# Editing a nanobody against a phage-related protein

A phenylalanine sits on a helix of the target, a phage-related protein from Pseudomonadota, one turn from a lysine. Polar side chains and a hydrophobic patch make up much of the surrounding site.

Target sequence: MKKISAHFFKTDSGNQPVKEWLLMLGDPDKKIIGQDIKSIEFGWPRDYQPPTLVKNLHGKVNEVRSNISDGRIARVLFAVIDQKMVLLHGFVKKSQKTPKADLDLAKSRLRDYERG

Starting nanobody: QVQLQESGGGLVQPGGSLRLSCAASGSDLSIGPVGWYRQVPGKERELVATIFSNGITIFADSARGRFTISRGNAKNTVYLQMNNLKPEDTAVYYCWSDWGLFGNSETWGQGTQVTVSS

Predicted structure:
């Protein structure tokens, strides 16, 4: 049985940015990301060592890192609230630290989620 | 479409070992998690162990330390090695997989009986 369940963050206008981002990826990459997220749903919080899959970034904001096609790394920022794995922001960047702008966006969406 | 076939169940004495096999057929078997649930009559199915395509394994507390889960050399087979079996391990064991990215697209095997008794 899943420990937590993935949910797409929804903006005030009804958009689901992580879902829309996933739909723009090719099927192989979506499947890799989906499987990594599914393993977190089943194992949260203890069953994904080493830290290359999940990293805590700041407060409640975590990052799942997926090795997708062409040597790229997909990153999905999420928080766990009331047994929900809320998917806040998804992006593909070269191997580097999480950019401040992406982290700030995820933090803003988390504040919006907790208020509403 | 994915289909799952279990084998390796049977009667074993307490303290004994069994190895269950799950043969999967269908499209791309390396994508979904594959695992084992068990059911005692009158109770809900409970997770025993699962292995994910990224290599992560997850065990129920009752199985941890006694059972191991692995993929075979061919990616279409998953094994559950059960050691130091106890009467409370008696159940129908189901191979299970979930191929859906988000939400449920579960596939279940037919089940194989494991009985631990003198």
């Amino acid at each position: 049985m899943k420990k937590i369940s993935a949910h797409f963050f929804k903006t005030d206008s009804g958009n689901q940015p992580v879902k829309e981002w996933l739909l723009m990826l090719g099927d192989p990459d979506k499947k890799i990301i989906g499987q990594d997220i599914k393993s977190i749903e089943f194992g949260w919080p203890r069953d994904y060592q080493p830290p290359t899959l999940v990293k805590n970034l700041h407060g409640k904001v975590n990052e799942v890192r997926s090795n997708i096609s062409d040597g790229r790394i997909a990153r999905v920022l999420f928080a766990v609230i009331d047994q929900k794995m809320v998917l806040l922001h998804g992006f593909v960047k070269k191997s580097q630290k999480t950019p401040k702008a992406d982290l700030d966006l995820a933090k803003s969406r988390l504040r919006d989620y907790e208020r509403g | 479409q994915v289909q799952l076939q279990e084998s390796g169940g049977g009667l074993v004495q307490p303290g004994g070992s069994l190895r269950l096999s799950c043969a999967a057929s269908g499209s791309d078997l390396s994508i979904g998690p594959v695992g084992w649930y068990r059911q005692v009559p009158g109770k809900e199915r409970e997770l025993v162990a699962t292995i994910f395509s990224n290599g992560i394994t997850i065990f129920a507390d009752s199985a941890r330390g006694r059972f191991t889960i692995s993929r075979g050399n061919a990616k279409n087979t998953v094994y559950l090695q059960m050691n130091n079996l106890k009467p409370e391990d008696t159940a129908v064991y189901y191979c299970w997989s979930d191929w859906g990215l988000f939400g449920n697209s579960e596939t279940w095997g037919q089940g194989t009986q494991v009985t631990v008794s003198s």

That phenylalanine is target Phe42, and the lysine is Lys38. The nanobody binder initially meets Phe42 with Phe52, Ile58 and Trp96, and Lys38 with Pro33, Phe52, Asp98 and Gly100. Numbering runs sequentially along each chain, without an antibody scheme.

Every structure and binding outcome here is a computational prediction, not a measurement. Each candidate is built on and compared with the incumbent, the best design so far. Edits always refer to the binder.

## 1. Pro33Ala + Thr57Arg

Predicted affinity increases. In CDR1, Pro33 packs against target Lys38, whereas Ala33 makes a backbone hydrogen bond to target Gln35, perhaps using the amide hydrogen that proline lacks. CDR2 position 57 has no lasting contact either way. The backbone of binder Asp98 also bonds to Gln35, while binder Ile31 and Leu101 stop packing on target Lys31, and binder Tyr37 loses its bond to target Met1. Both edits carry forward.

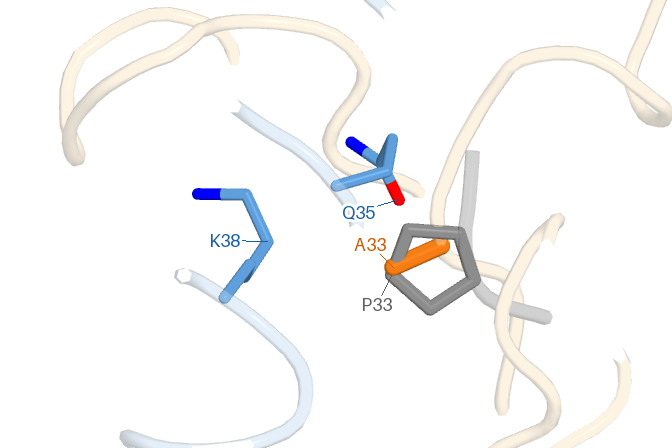
Pro33Ala near target Gln35 and Lys38, with the old side chain gray, the new one orange and target residues blue. In every panel, a dashed line is a polar contact in that particular model; the description keeps to bonds found in a majority of the models.

## 2. Asn54Asp + Ile58Val

This candidate scores far below the incumbent and has no reliable pose. In CDR2, Asn54 hydrogen-bonds to target Asp36 and Ser39, and Ile58 packs against target Phe42 and Asp47. Aspartate would replace a hydrogen-bond donor with a negative charge beside Asp36, while valine shortens a packing side chain. Either could hurt.

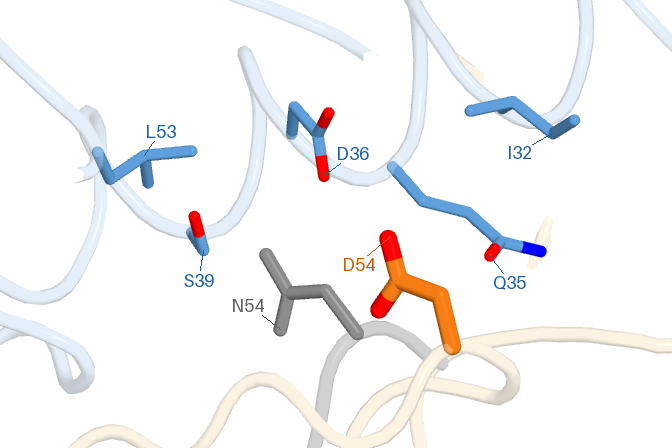
Asn54Asp with target Asp36 and Ser39.

## 3. Leu101Asp + Phe102Asp

Predicted affinity decreases sharply, and no dependable pose emerges. In the incumbent's CDR3, Leu101 rests on target Gly34, and Phe102 on target Ala6, Phe8 and Leu87. Two carboxylates are probably too costly to strip of water against this nonpolar surface.

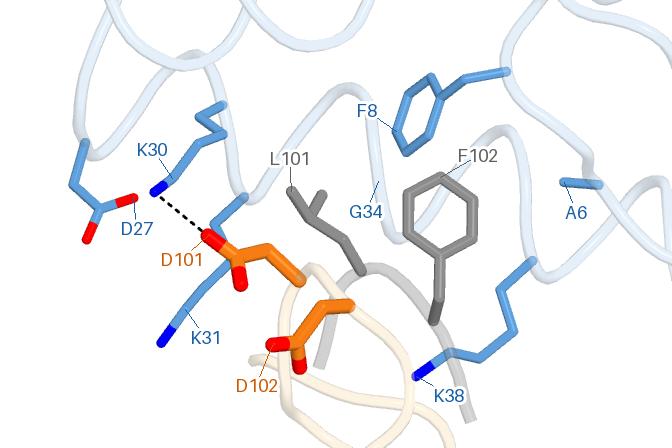
Leu101Asp + Phe102Asp near target Ala6, Phe8 and Gly34.

## 4. Ser53Thr + Leu101Val

The pair scores above the incumbent and replaces it. CDR2 position 53 packs on target Gln35 before and after gaining a methyl group. Val101 trades leucine's contact with target Gly34 for packing on target Lys30 and Lys31, whose long aliphatic stems can accommodate a small hydrophobe. The backbone of binder Gly100 gains a hydrogen bond to Gln35, suggesting a better-seated CDR3, though neither edit is isolated.

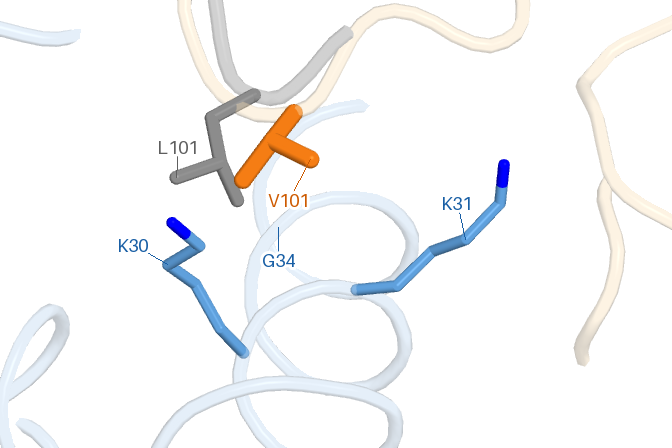
Leu101Val with target Lys30, Lys31 and Gly34.

## 5. Thr53Ser + Trp99Met

Predicted affinity is essentially unchanged, and the incumbent stays. Returning to serine reduces position 53 from packing on target Gln35 to grazing it. In CDR3, tryptophan and methionine at 99 both only brush Gln35, so the large ring appears dispensable.

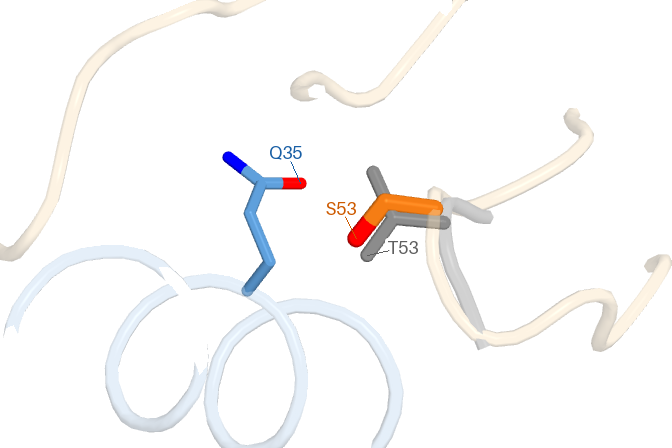
Thr53Ser beside target Gln35.

## 6. Phe52Gln + Phe102Lys

A large decrease in predicted affinity follows, and the binder docks differently. The incumbent's Phe52, in CDR2, lies against target Lys38, Ser39 and Phe42, while Phe102 sits among target Phe8, Leu22, Gly34, Ile37 and Leu87. Neither polar replacement holds a contact. The candidate probably loses two hydrophobic anchors at once.

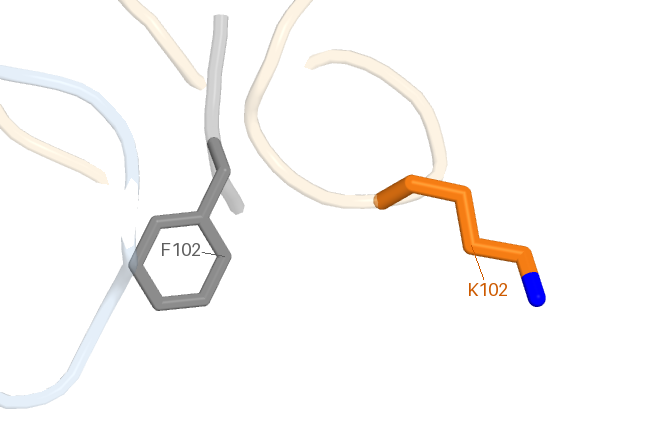
Phe102Lys, with the incumbent overlaid on the candidate's pose and no target residue near enough to draw.

## 7. Ala33Glu + Asn54Ser

The candidate falls far below the incumbent, without a credible pose. Ala33 bonds to target Gln35 through its backbone, so glutamate adds bulk and charge that this bond does not need. Serine may be too short to bridge target Asp36 and Ser39 as Asn54 does.

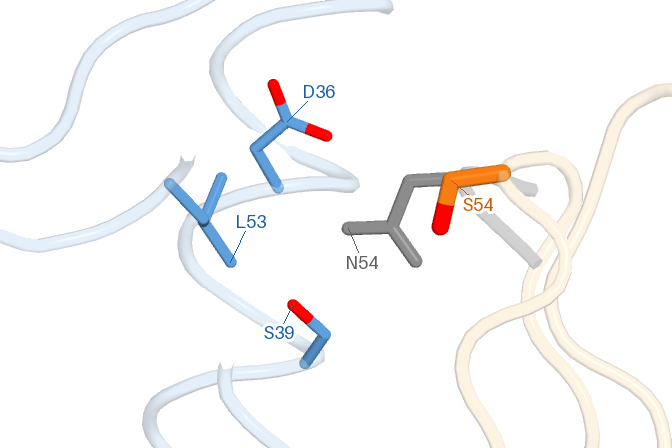
Asn54Ser, overlaid on the incumbent's pose, near target Asp36 and Ser39.

## 8. Thr53Val + Ile56Glu

Predicted affinity decreases. Val53 still packs on target Gln35. In CDR2, Glu56 forms a salt bridge with target Arg46 in place of isoleucine's packing on target Tyr48 and Pro50, and binder Asp98 loses its backbone bond to Gln35. The ion pair may not repay the lost packing, although removing the hydroxyl at 53 could also matter.

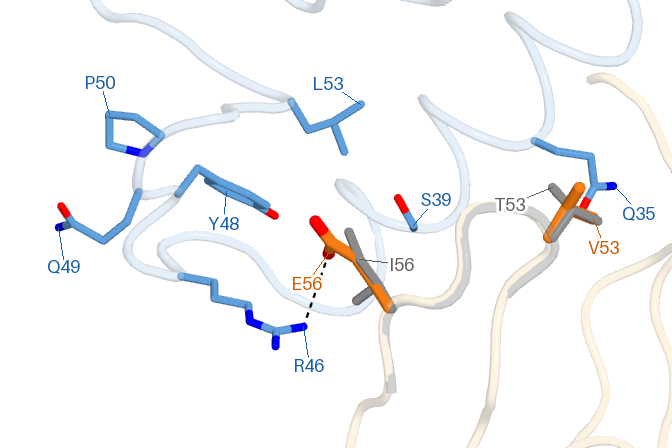
Thr53Val + Ile56Glu with target Gln35, Arg46, Tyr48 and Pro50.

## 9. Thr53Ser + Phe59Trp

These edits score below the incumbent. Ser53 again loosens the contact with target Gln35. At the edge of CDR2, Phe59 skims target Tyr48, and Trp59 skims target Asp47 instead. Since Ser53 is tolerated in candidate 5, tryptophan is the likelier cause, but such faint contacts do not explain why.

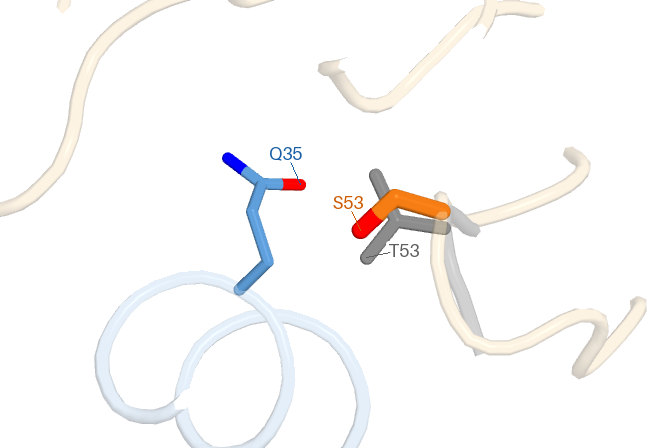
Thr53Ser next to target Gln35.

## 10. Gly32Pro + Ile56Leu

The result is a decrease in predicted affinity. CDR1 position 32 makes only glancing contact with target Gln35 as either residue. Leu56 keeps target Tyr48 but exchanges Pro50 for Ser39 and Gln49. Isoleucine's branching may fit this target loop better, or proline may constrain CDR1 unfavorably.

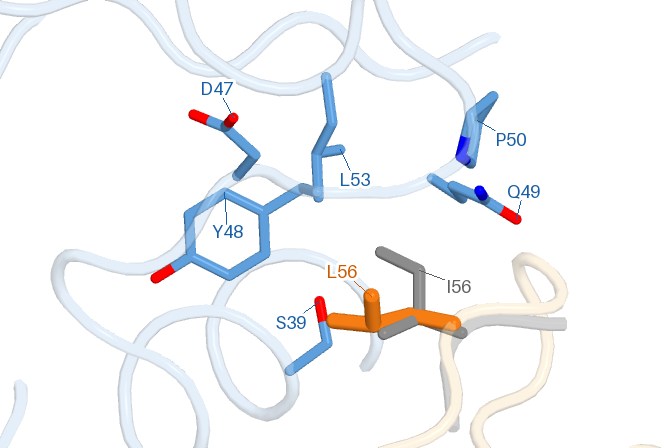
Ile56Leu among target Ser39, Tyr48, Gln49 and Pro50.

## 11. Ile31Tyr + Phe102Arg

Predicted affinity decreases steeply. CDR1 position 31 stays marginal, with isoleucine brushing target Lys31 and Gln35 and tyrosine only Gln35. Arg102 hydrogen-bonds to the backbone of target Ala6 and keeps contact with target Phe8, but gives up Leu22, Gly34, Ile37 and Leu87. As with aspartate and lysine, a charged side chain seems a poor match for this hydrophobic patch.

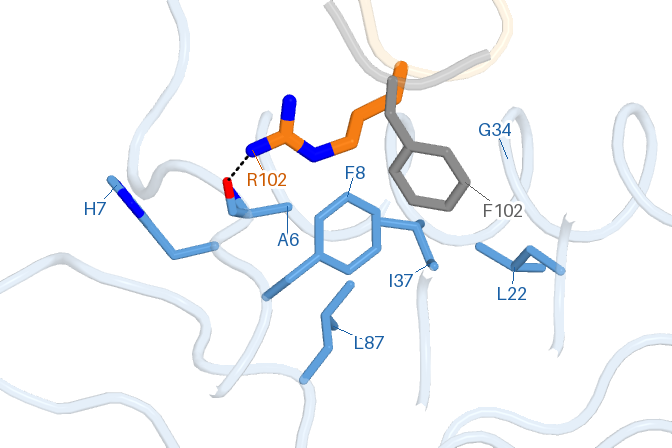
Phe102Arg with target Ala6, Phe8, Leu22, Ile37 and Leu87.

## 12. Gly32Tyr + Phe52Gly

This pair scores far below the incumbent, and its placement is unresolved. Gly32 hardly meets target Gln35, so tyrosine's effect is hard to judge. Glycine at 52 removes the whole side chain that covers target Lys38, Ser39 and Phe42, which is the more evident loss.

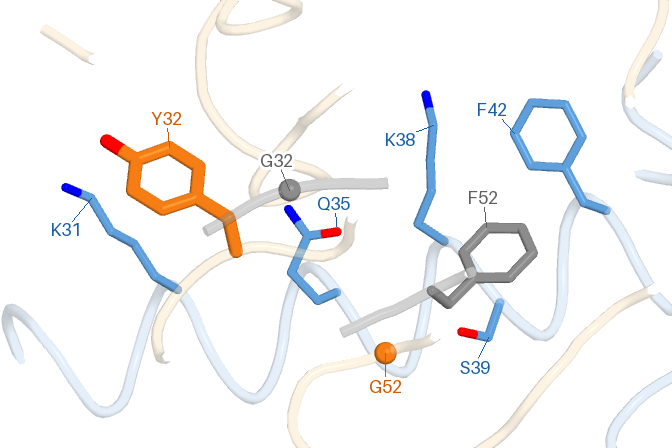
Gly32Tyr + Phe52Gly near target Gln35, Lys38, Ser39 and Phe42.

## 13. Ala33Gln + Phe52Ser

Predicted affinity decreases by a wide margin. Gln33 replaces alanine's backbone bond with packing on target Gln35 and Lys38 and a hydrogen bond to target Ser39. Ser52 bonds to target Asp36, abandoning the ring's packing.

Nearby, the backbones of binder Ile31 and Thr53 bond to Gln35, and Thr53 shifts its packing to target Ile32. Binder Asn54 loses Ser39, and binder Trp96 loses target Phe42. The new polar contacts apparently cannot replace the aromatic cluster.

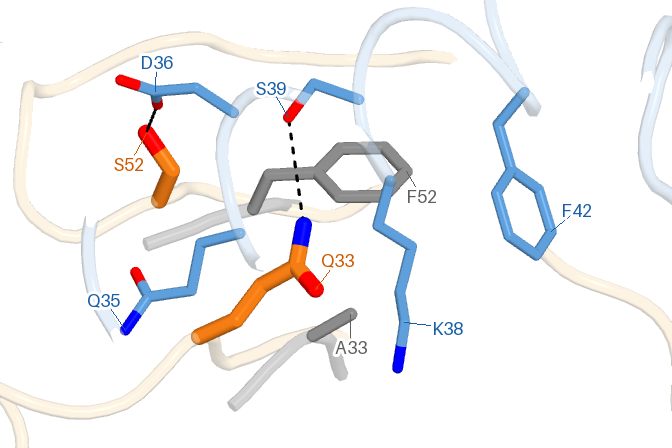
Ala33Gln + Phe52Ser with target Gln35, Asp36, Lys38, Ser39 and Phe42.

## 14. Ile31Ser + Trp99Phe

Predicted affinity increases, making this the incumbent. Where Ile31 only grazes target Lys31 and Gln35, Ser31 forms a backbone hydrogen bond to Lys31. Phe99 lightly touches both, much as tryptophan touches Gln35, and binder Asp98 loses its backbone bond to Gln35. Smaller side chains may let the loops settle against the helix, but the contacts explain the gain only partly.

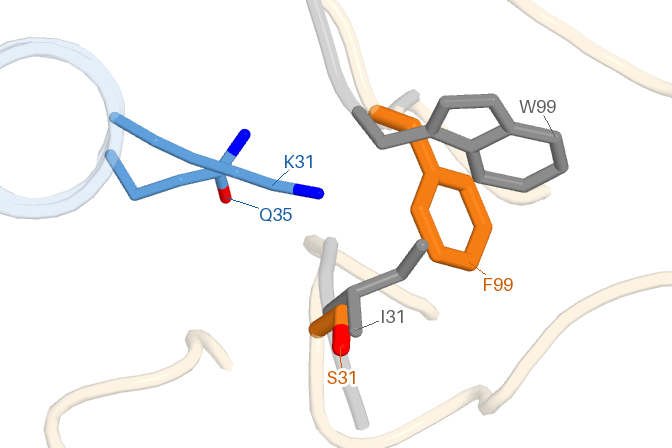
Ile31Ser + Trp99Phe beside target Lys31 and Gln35.

## 15. Phe52Leu + Asp98Phe

The candidate scores far below the incumbent and yields no trustworthy pose. Leucine is hydrophobic but lacks the flat face that Phe52 presents to target Lys38, Ser39 and Phe42. In CDR3, Asp98 both packs on Lys38 and forms a salt bridge with it, which phenylalanine cannot do. The two effects cannot be separated.

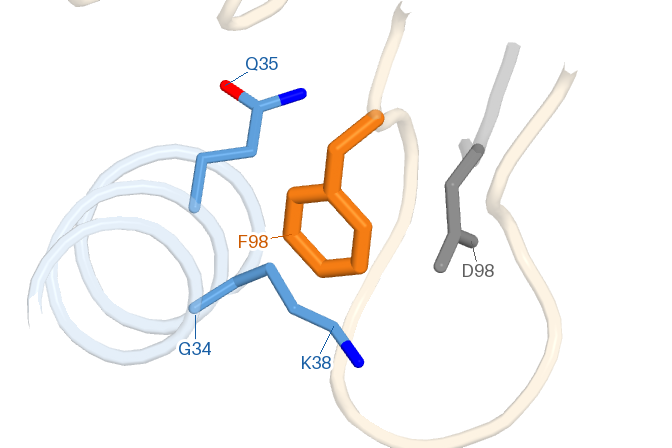
Asp98Phe near target Gly34, Gln35 and Lys38.

## 16. Phe52Ile + Thr53Glu

A large decrease in predicted affinity leaves the pose uncertain. Branched isoleucine may fit poorly where the Phe52 ring meets target Lys38, Ser39 and Phe42. Glutamate also puts a longer, charged side chain where Thr53 packs on target Gln35.

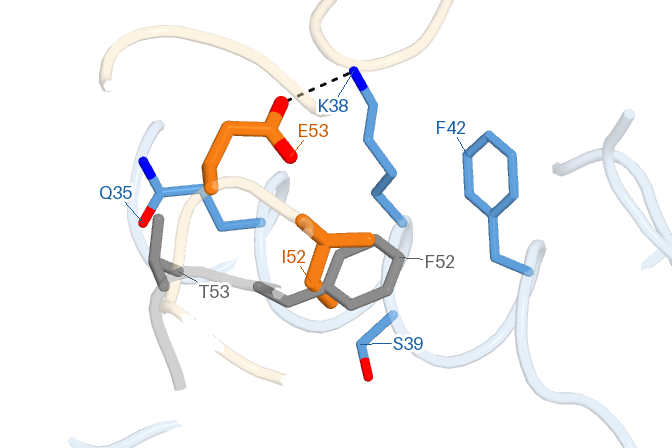
Phe52Ile + Thr53Glu with target Gln35, Lys38, Ser39 and Phe42.

## 17. Asn54Arg + Asp98Gln

With no convincing pose, this candidate lands far below the incumbent. Arginine could in principle pair with target Asp36, but it is probably too long for asparagine's position between Asp36 and Ser39. Neutral glutamine forfeits the salt bridge from Asp98 to target Lys38.

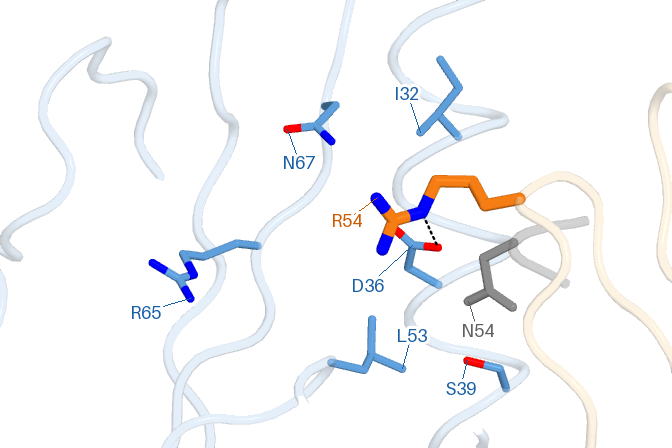
Asn54Arg near target Asp36, Ser39 and Arg65.

## 18. Phe52Asp + Asp98Lys

Predicted affinity decreases heavily, and the binder finds no well-defined position. Aspartate puts a charge where Phe52 packs against target Phe42, while lysine at 98 would turn the attraction to target Lys38 into repulsion. Moving the acid to position 52 does not appear to compensate.

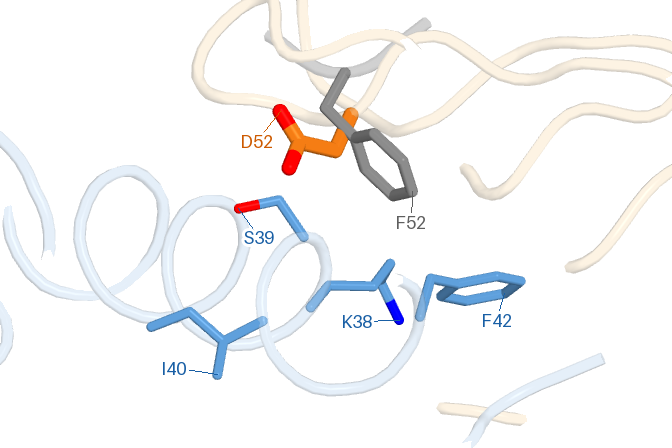
Phe52Asp, overlaid on the incumbent's pose, near target Lys38, Ser39 and Phe42.

## The final design and what the target wants

Candidate 14 is the overall best, scoring far above the start with a confidently predicted interface. It carries Ile31Ser + Pro33Ala + Ser53Thr + Thr57Arg + Trp99Phe + Leu101Val.

Final nanobody: QVQLQESGGGLVQPGGSLRLSCAASGSDLSSGAVGWYRQVPGKERELVATIFTNGIRIFADSARGRFTISRGNAKNTVYLQMNNLKPEDTAVYYCWSDFGVFGNSETWGQGTQVTVSS

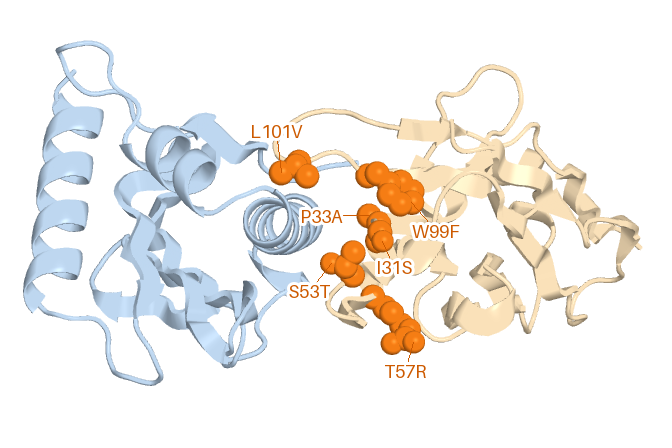
The final complex, with the target pale blue, the binder pale orange and side chains that differ from the start as orange spheres.

The predictions favor two aromatic anchors on the binder. Phe52 covers target Lys38, Ser39 and Phe42, with binder Ile58 and Trp96 also on Phe42. Binder Phe102 occupies the patch around target Phe8, Leu22, Ile33, Ile37 and Leu87. Binder Ile56 adds nonpolar packing on target Tyr48 and Pro50.

They also favor specific polar partners: the short amide of binder Asn54 for target Asp36 and Ser39, and the acid of binder Asp98 for target Lys38. In the final model, framework Asp61 and Arg64 pair with target Arg46 and Asp47 respectively, although Arg64 also lies near the like-charged Arg46.

Along target Lys30, Lys31 and Gln35, compact binder residues fare best: Ser31 and Ala33 offer backbone hydrogen bonds, while Thr53 and Val101 pack. Position 99 appears more permissive.

Because edits come in pairs, these preferences remain inferences. The predictions argue against replacing the ring at binder position 52, putting charge at 102, disturbing Asn54 or Asp98, and trading hydrophobic packing for new hydrogen bonds or salt bridges.